Interviewer: The target is a putative XTP3-transactivated protein A from Thermaceae, with this sequence: MSRLQERIRRFDAARGWDRVRPEHTYLHLMEELGEVARELLRRAAYKEGAPNLTEELADAGLLLYKLADQLGIDLEAAMLRKLEANEARYPLASSREALERYLAHDDED

The starting design is a 93-residue minibinder: DDDDDDDDFDDFDDDELFEFIKAQLFFILDILFSLLEEMERQGLDSERARRILRAAARLYGRARRLLRDARNFDDLDKFLDYFIEKVREIRRS

In silico complex, binder last:
């Protein structure tokens, strides 16, 4: 369904990369997201590292779309449904209140 | 003169930044766990695939506890080093 997801499928098929098993794609995505998070932490908190965040995010996004395709999931449709559900779960007013409580509650002990 | 004396936390203080990053890490873990559940639901055919997913599930349990207990940026850095290394170990198995 998604044009991006179909493009990724065709790109991988042309190179034989569609033969990678879903569980290995999953592990690759886990590692890549860990690397993205580490780059984020280093940039935001430590002011260090070579920021390659755009490329790391693109790599993670491509892996996420690839995994979704291997699992038969239309990722774009699933994301849209999730946004609709989140609108109900996190209404604008209460989400602002929750954020303010979150920011105020960091020293509960 | 230069910007070092400007408050570089005009946008966020360190506590706000820490809680934001911690929340994003929980969000990432939740996405990864949802995908794990879908892979299990689809029924993987090999013992190697089942072993990998069980190892990933155990890692999630440990990872969520470590992240919940994190109190500062150093704790988040240790969490990420632990998580990445454990994923690499599973990939090598």
């Amino acid at each position: 369904m998604s044009r991006l997801q179909e493009r990724i499928r065709r790109f991988d098929a042309a190179r034989g990369w569609d033969r990678v098993r879903p569980e290995h794609t999953y592990l690759h995505l886990m590692e890549e997201l860990g690397e993205v998070a580490r780059e984020l932490l280093r940039r935001a908190a430590y002011k260090e590292g070579a920021p390659n965040l755009t490329e790391e995010l693109a790599d993670a996004g491509l892996l996420l779309y690839k995994l979704a395709d291997q699992l038969g999931i239309d990722l774009e449709a699933a994301m849209l449904r999730k946004l609709e559900a989140n609108e109900a779960r996190y209404p604008l007013a209460s989400s602002r209140e929750a954020l303010e409580r979150y920011l105020a509650h960091d020293d509960e002990d | 003169d230069d910007d070092d004396d400007d408050d570089d936390f005009d946008d966020f203080d360190d506590d706000e930044l820490f809680e934001f990053i911690k929340a994003q890490l929980f969000f990432i873990l939740d996405i990864l766990f949802s995908l794990l559940e879908e892979m299990e639901r689809q029924g993987l055919d090999s013992e190697r695939a089942r072993r990998i997913l069980r190892a990933a599930a155990r890692l999630y349990g440990r990872a969520r506890r470590l992240l919940r207990d994190a109190r500062n940026f150093d704790d988040l850095d240790k969490f990420l080093d632990y998580f990445i290394e454990k994923v690499r170990e599973i990939r090598r198995s």

How does it sit?

Designer: Every structure and effect here is computed, not measured. The binder's first helix lies along target Tyr26, Leu33 and Leu67. Its second touches Glu23 and Leu27, and its third runs from Leu27 to Tyr46, forming salt bridges with target Glu31, Glu35 and Arg38.

Interviewer: What do L25F, E38A and F73L do to the binder?

Designer: They are predicted to be neutral, so the start remains the best design so far. Phe25 rests more firmly on target Ala37, while Ala38 gives up Ile73 and Leu73 only grazes Leu41 and Ala45. These changes may offset each other.

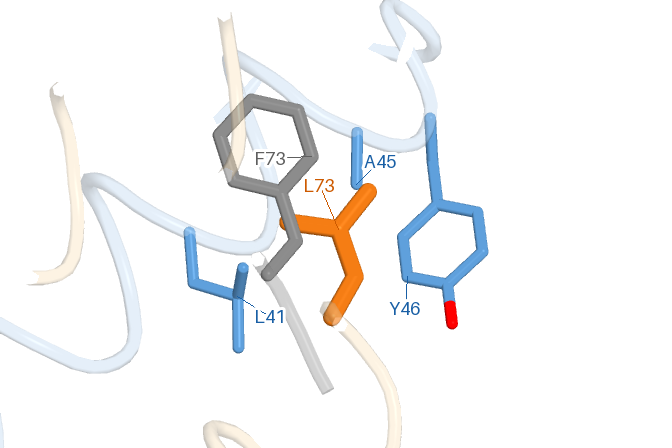
F73L near target Leu41, Ala45 and Tyr46, with the old side chain gray, the new one orange and target residues blue. Throughout, dashed lines are the polar contacts of just the one model drawn; the description keeps to bonds found in a majority of the models.

Interviewer: And L76F, L80V and R91S?

Designer: Again, no predicted change. Phe76 keeps target Leu41, the shorter Val80 loses Ala37, and Ser91 drops the salt bridge to Glu31, which seems dispensable in this combination.

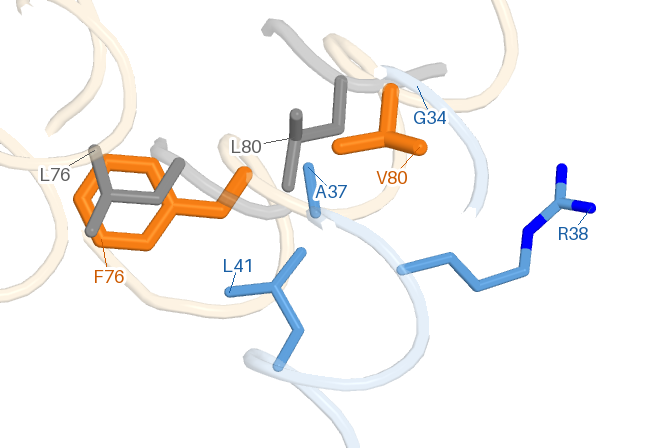
L80V and L76F beside target Gly34, Ala37, Arg38 and Leu41.

Interviewer: What about L36K alone?

Designer: Predicted binding holds steady. Lysine lies against target Tyr26 as leucine does, probably using the hydrocarbon part of its side chain.

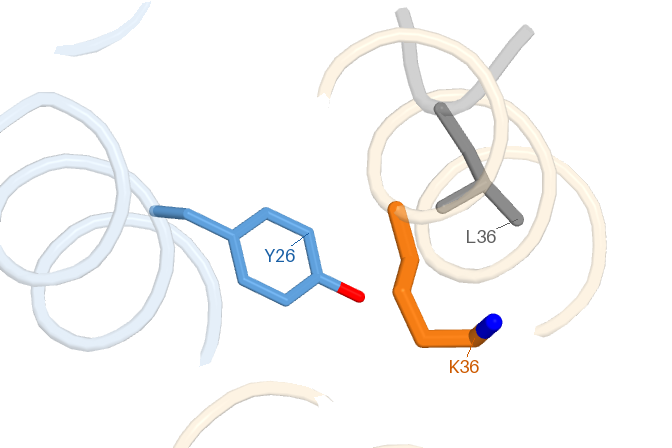
L36K beside target Tyr26.

Interviewer: The next step has L35I, F73L and I84L.

Designer: That is predicted to be neutral. Ile35 keeps target Tyr26 and Leu67, Leu73 holds only Ala45, and Leu84 adds Glu31. All three stay hydrophobic, which may explain the tolerance.

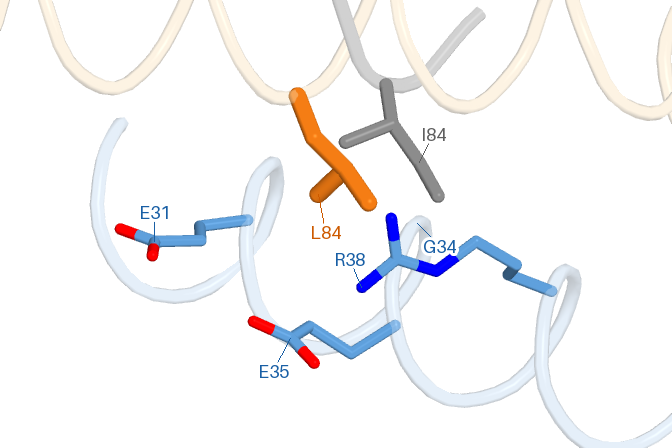
I84L with target Glu31, Gly34, Glu35 and Arg38.

Interviewer: How about D15G, Q42E and F83H?

Designer: They bring a predicted loss. Glu42 lacks glutamine's donor group and loses the hydrogen bond to target Leu71's backbone. His83 gains one to Met30's backbone but leaves Gly34. Position 15 has no lasting contact either way, and no single mutation can be blamed.

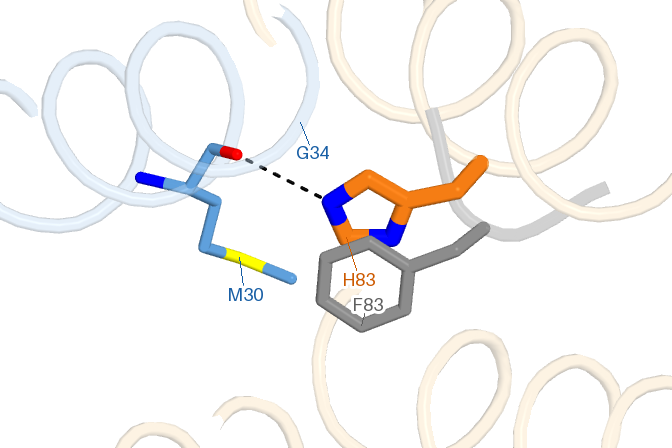
F83H near target Met30 and Gly34.

Interviewer: And L80F by itself?

Designer: It is predicted to bind more weakly. The ring keeps target Ala37 and Arg38 but loses Leu41. Binder Leu76 also leaves Leu41, and Asp74 loses its hydrogen bond to Tyr46. A rigid ring may fit poorly here.

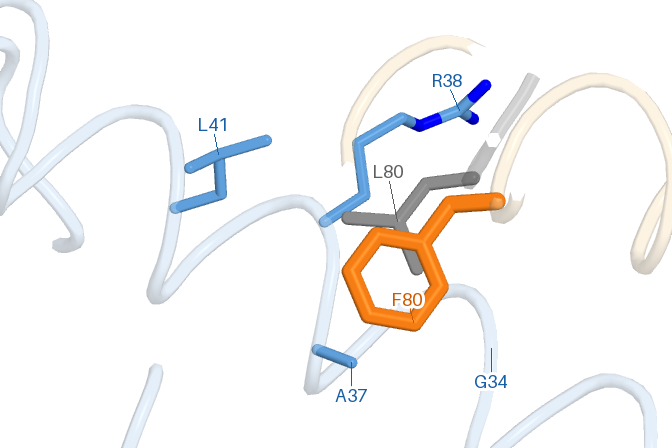
L80F against target Gly34, Ala37, Arg38 and Leu41.

Interviewer: What follows from E19N, L35R and L59S?

Designer: A large predicted loss, with no reliable placement of the binder. Arg35 would bring a charge to where leucine meets target Tyr26 and Leu67, and Ser59 might weaken the binder's core, but both are guesses.

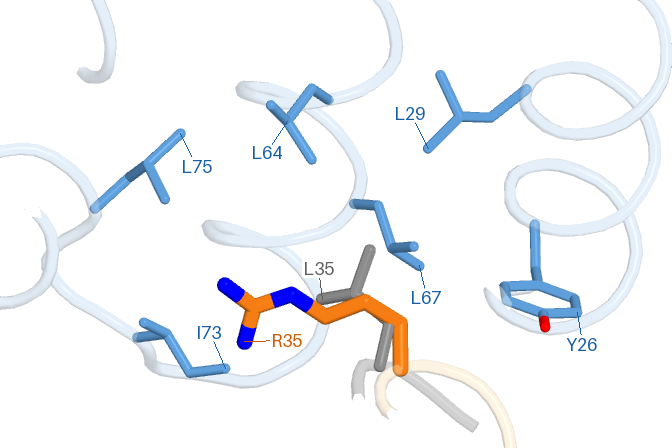
L35R, laid onto the earlier design's pose, with target Tyr26, Leu29, Leu64, Leu67, Ile73 and Leu75.

Interviewer: And A49N, L76W and V87A?

Designer: That design is far less likely to bind, by the model, and its position is uncertain. The original residues touch target Glu23, Leu41, and Met30 with Glu31, respectively. Enlarging two and shrinking the third could spoil the fit.

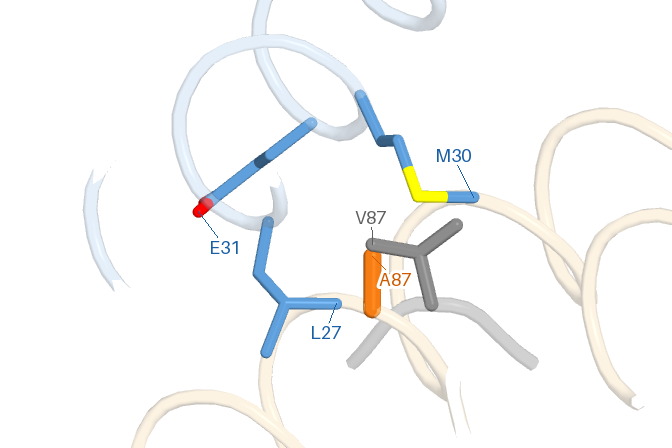
V87A near target Leu27, Met30 and Glu31.

Interviewer: What does E19L do?

Designer: It is predicted to be neutral. Leucine reaches target Leu103 where glutamate has no stable partner, but this outlying contact apparently adds little.

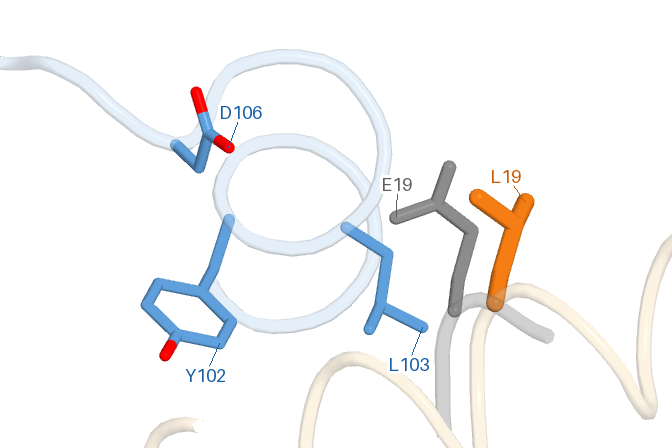
E19L near target Tyr102, Leu103 and Asp106.

Interviewer: Take L35T, R48D and F83Y together.

Designer: They give a predicted gain and carry forward in the best design so far. Tyr83 keeps phenylalanine's contacts with target Met30 and Gly34 and adds a hydrogen bond to Met30's backbone. Thr35 keeps Tyr26 but loses Leu67. Asp48 only brushes Glu23 and His24, while binder Ile52 gains His24. Tyrosine's mix of packing and hydrogen bonding plausibly helps, but the credit belongs to the trio.

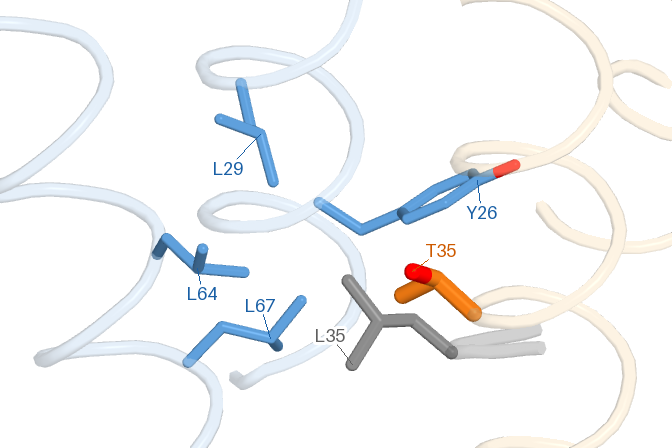
L35T with target Tyr26, Leu29, Leu64 and Leu67.

Interviewer: On that design, what about R88S?

Designer: Predicted binding is about the same. Serine gives up the salt bridges to target Glu31 and Glu35, but also removes a positive charge near Arg38, so attraction and repulsion may cancel. Binder Ser46 gains a hydrogen bond to Glu23.

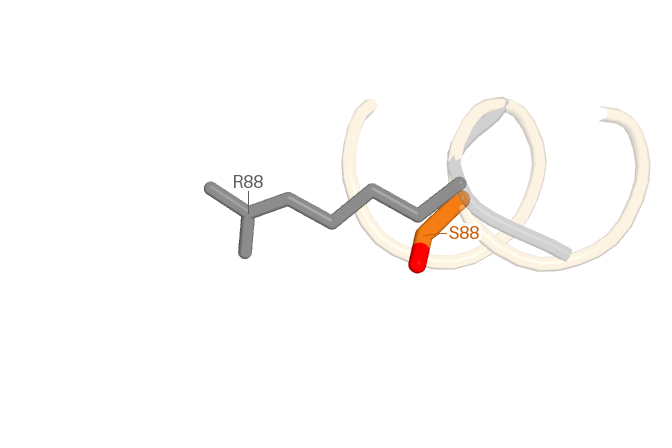
R88S, with the old binder laid onto the new pose and no target residue close enough to draw.

Interviewer: And L80F, R88K and R91Q?

Designer: They are predicted to be strongly deleterious. Phe80 keeps leucine's partners this time, Lys88 hardly reaches target Glu31, and Gln91 makes only a hydrogen bond to it. Neither 88 nor 91 now forms a salt bridge, which may compound the predicted cost of L80F seen earlier.

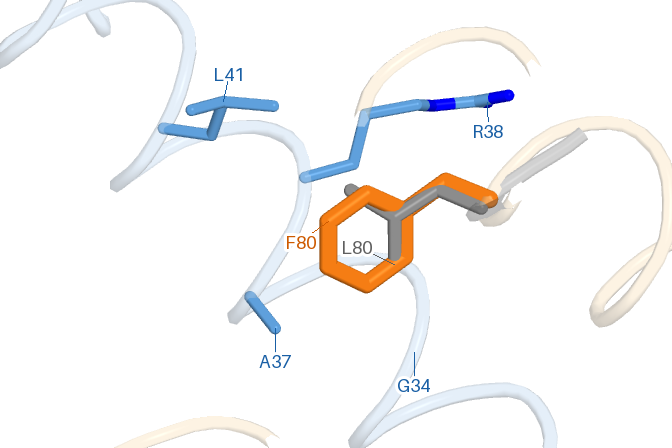
L80F beside target Gly34, Ala37, Arg38 and Leu41.

Interviewer: How do L32M, M39Y and D74V fare?

Designer: The predicted loss is large, and no dependable pose emerges. Met39 nestles among target Pro22, Glu23, Tyr26 and Leu71, where tyrosine may be too bulky. Valine cannot make Asp74's side-chain hydrogen bond to Tyr46, and Leu32's fit on Met30 and Leu33 may change too. The causes cannot be separated.

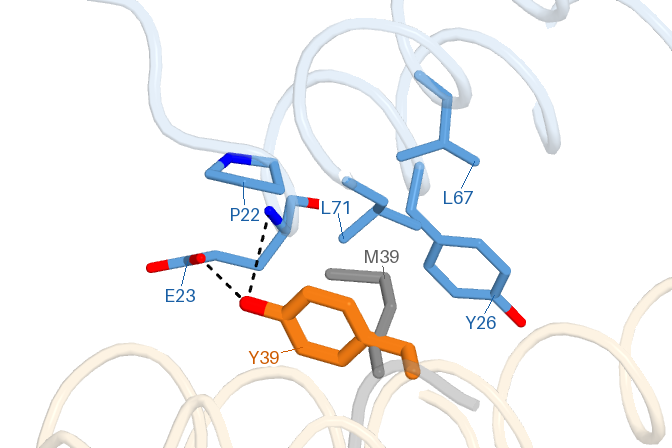
M39Y with target Pro22, Glu23, Tyr26, Leu67 and Leu71.

Interviewer: What about L32A?

Designer: It is predicted to be neutral. Alanine loses target Met30 and Leu33, but its backbone still hydrogen bonds to Tyr26. Binder Tyr60 gains packing and a hydrogen bond with Tyr26, perhaps compensating.

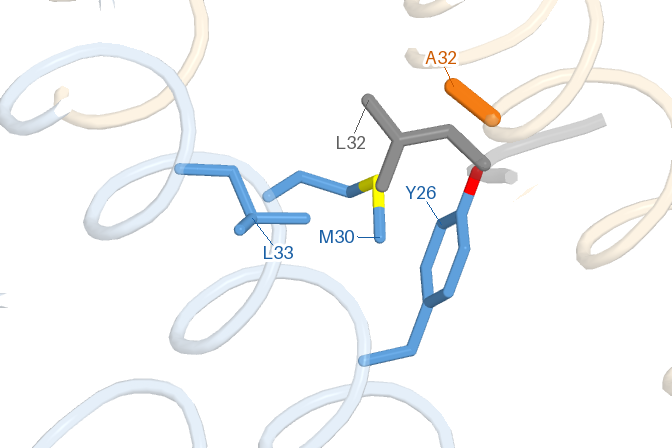
L32A near target Tyr26, Met30 and Leu33.

Interviewer: And D48Y?

Designer: That makes the design less likely to bind, by the model. Tyrosine reaches target Arg21, but binder Ile52 loses His24. A small, acidic residue may suit this edge near arginine and histidine better.

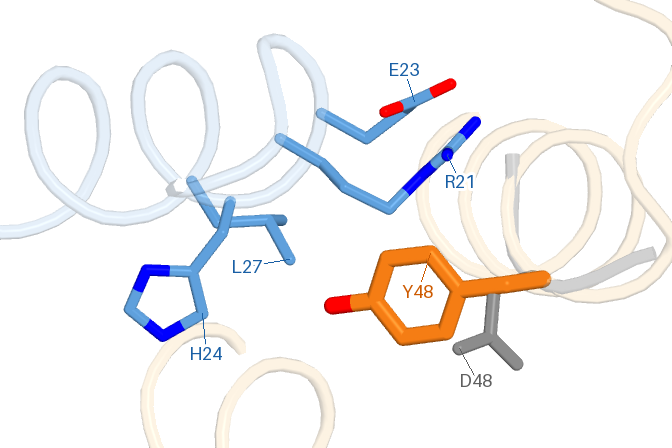
D48Y with target Arg21, Glu23, His24 and Leu27.

Interviewer: What happens with L80R?

Designer: It is predicted to bind more tightly and becomes the best design so far. Arginine keeps target Arg38 and Leu41, leaves Ala37, and the pose shifts. Binder Leu25 gains Ala37, Ile28 gains Val36, and Ser46 hydrogen bonds to Glu23, though Ile52, Phe73 and Arg88 lose contacts. Arg80's own contacts don't explain the gain, especially beside another arginine. Its flexible chain may permit a better seating than phenylalanine's ring does.

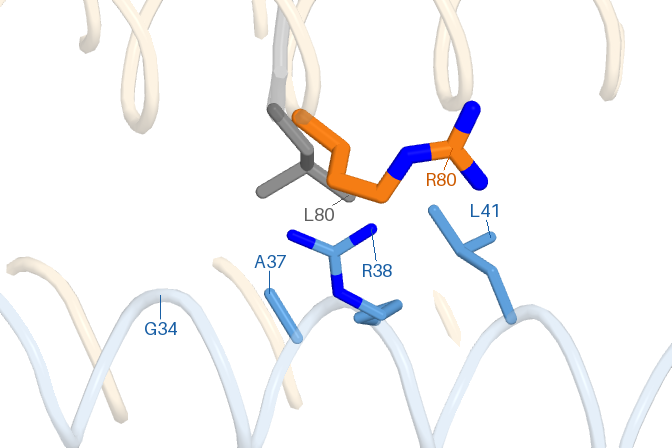
L80R with target Gly34, Ala37, Arg38 and Leu41.

Interviewer: From there, what about D10E, I28K and R88Y?

Designer: A large predicted loss. Positions 10 and 88 have no lasting target contact before or after. Lys28 keeps target Leu33 and Val36 but loses Ala37, and binder Ile21 leaves Ala44. A charge on this hydrophobic patch is the likeliest cause, though no step isolates it.

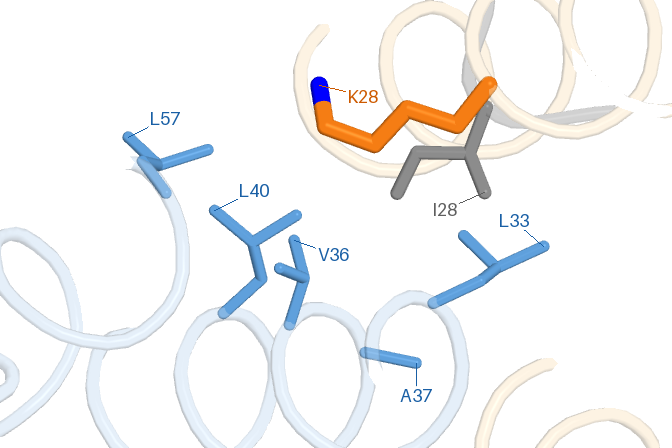
I28K near target Leu33, Val36, Ala37, Leu40 and Leu57.

Interviewer: Which design is best overall?

Designer: The one carrying L35T, R48D, F83Y and L80R. It is far more likely to bind than the start, by the model, with a confidently predicted interface. Its sequence is: DDDDDDDDFDDFDDDELFEFIKAQLFFILDILFSTLEEMERQGLDSEDARRILRAAARLYGRARRLLRDARNFDDLDKFRDYYIEKVREIRRS

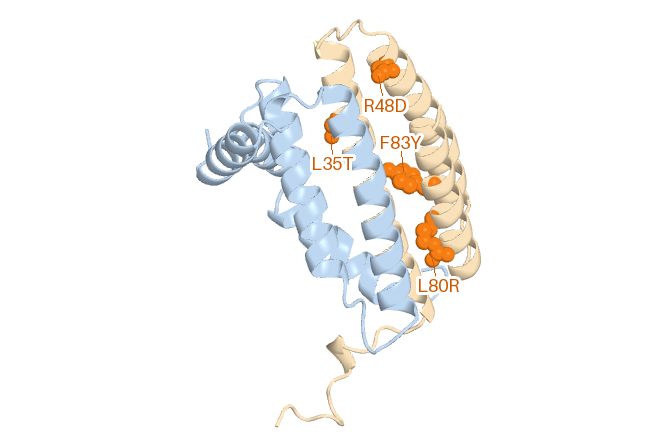
The final complex, with the target pale blue, the binder pale orange and side chains that differ from the start as orange spheres.

Interviewer: So what does this target want?

Designer: The predictions favor hydrophobic cover along its helical face: binder Ile28 on target Leu33, Val36 and Ala37, flexible Met39 between Pro22, Tyr26 and Leu71, and Val87 on Met30. They favor tyrosine at binder position 83, packing on Gly34 and hydrogen bonding to Met30's backbone. Position 35 suits a modest, uncharged residue against Tyr26, position 48 aspartate near His24, and position 80 arginine over Leu41. Arg91 supplies a salt bridge to Glu31, while positions 19, 32, 36 and 88 each tolerate a substitution.

They disfavor phenylalanine at 80 and tyrosine at 48. Less certainly, since these come with other mutations, they disfavor positive charge at 28 or 35, large rings at 39 or 76, and losing the salt bridges at 88 and 91 together.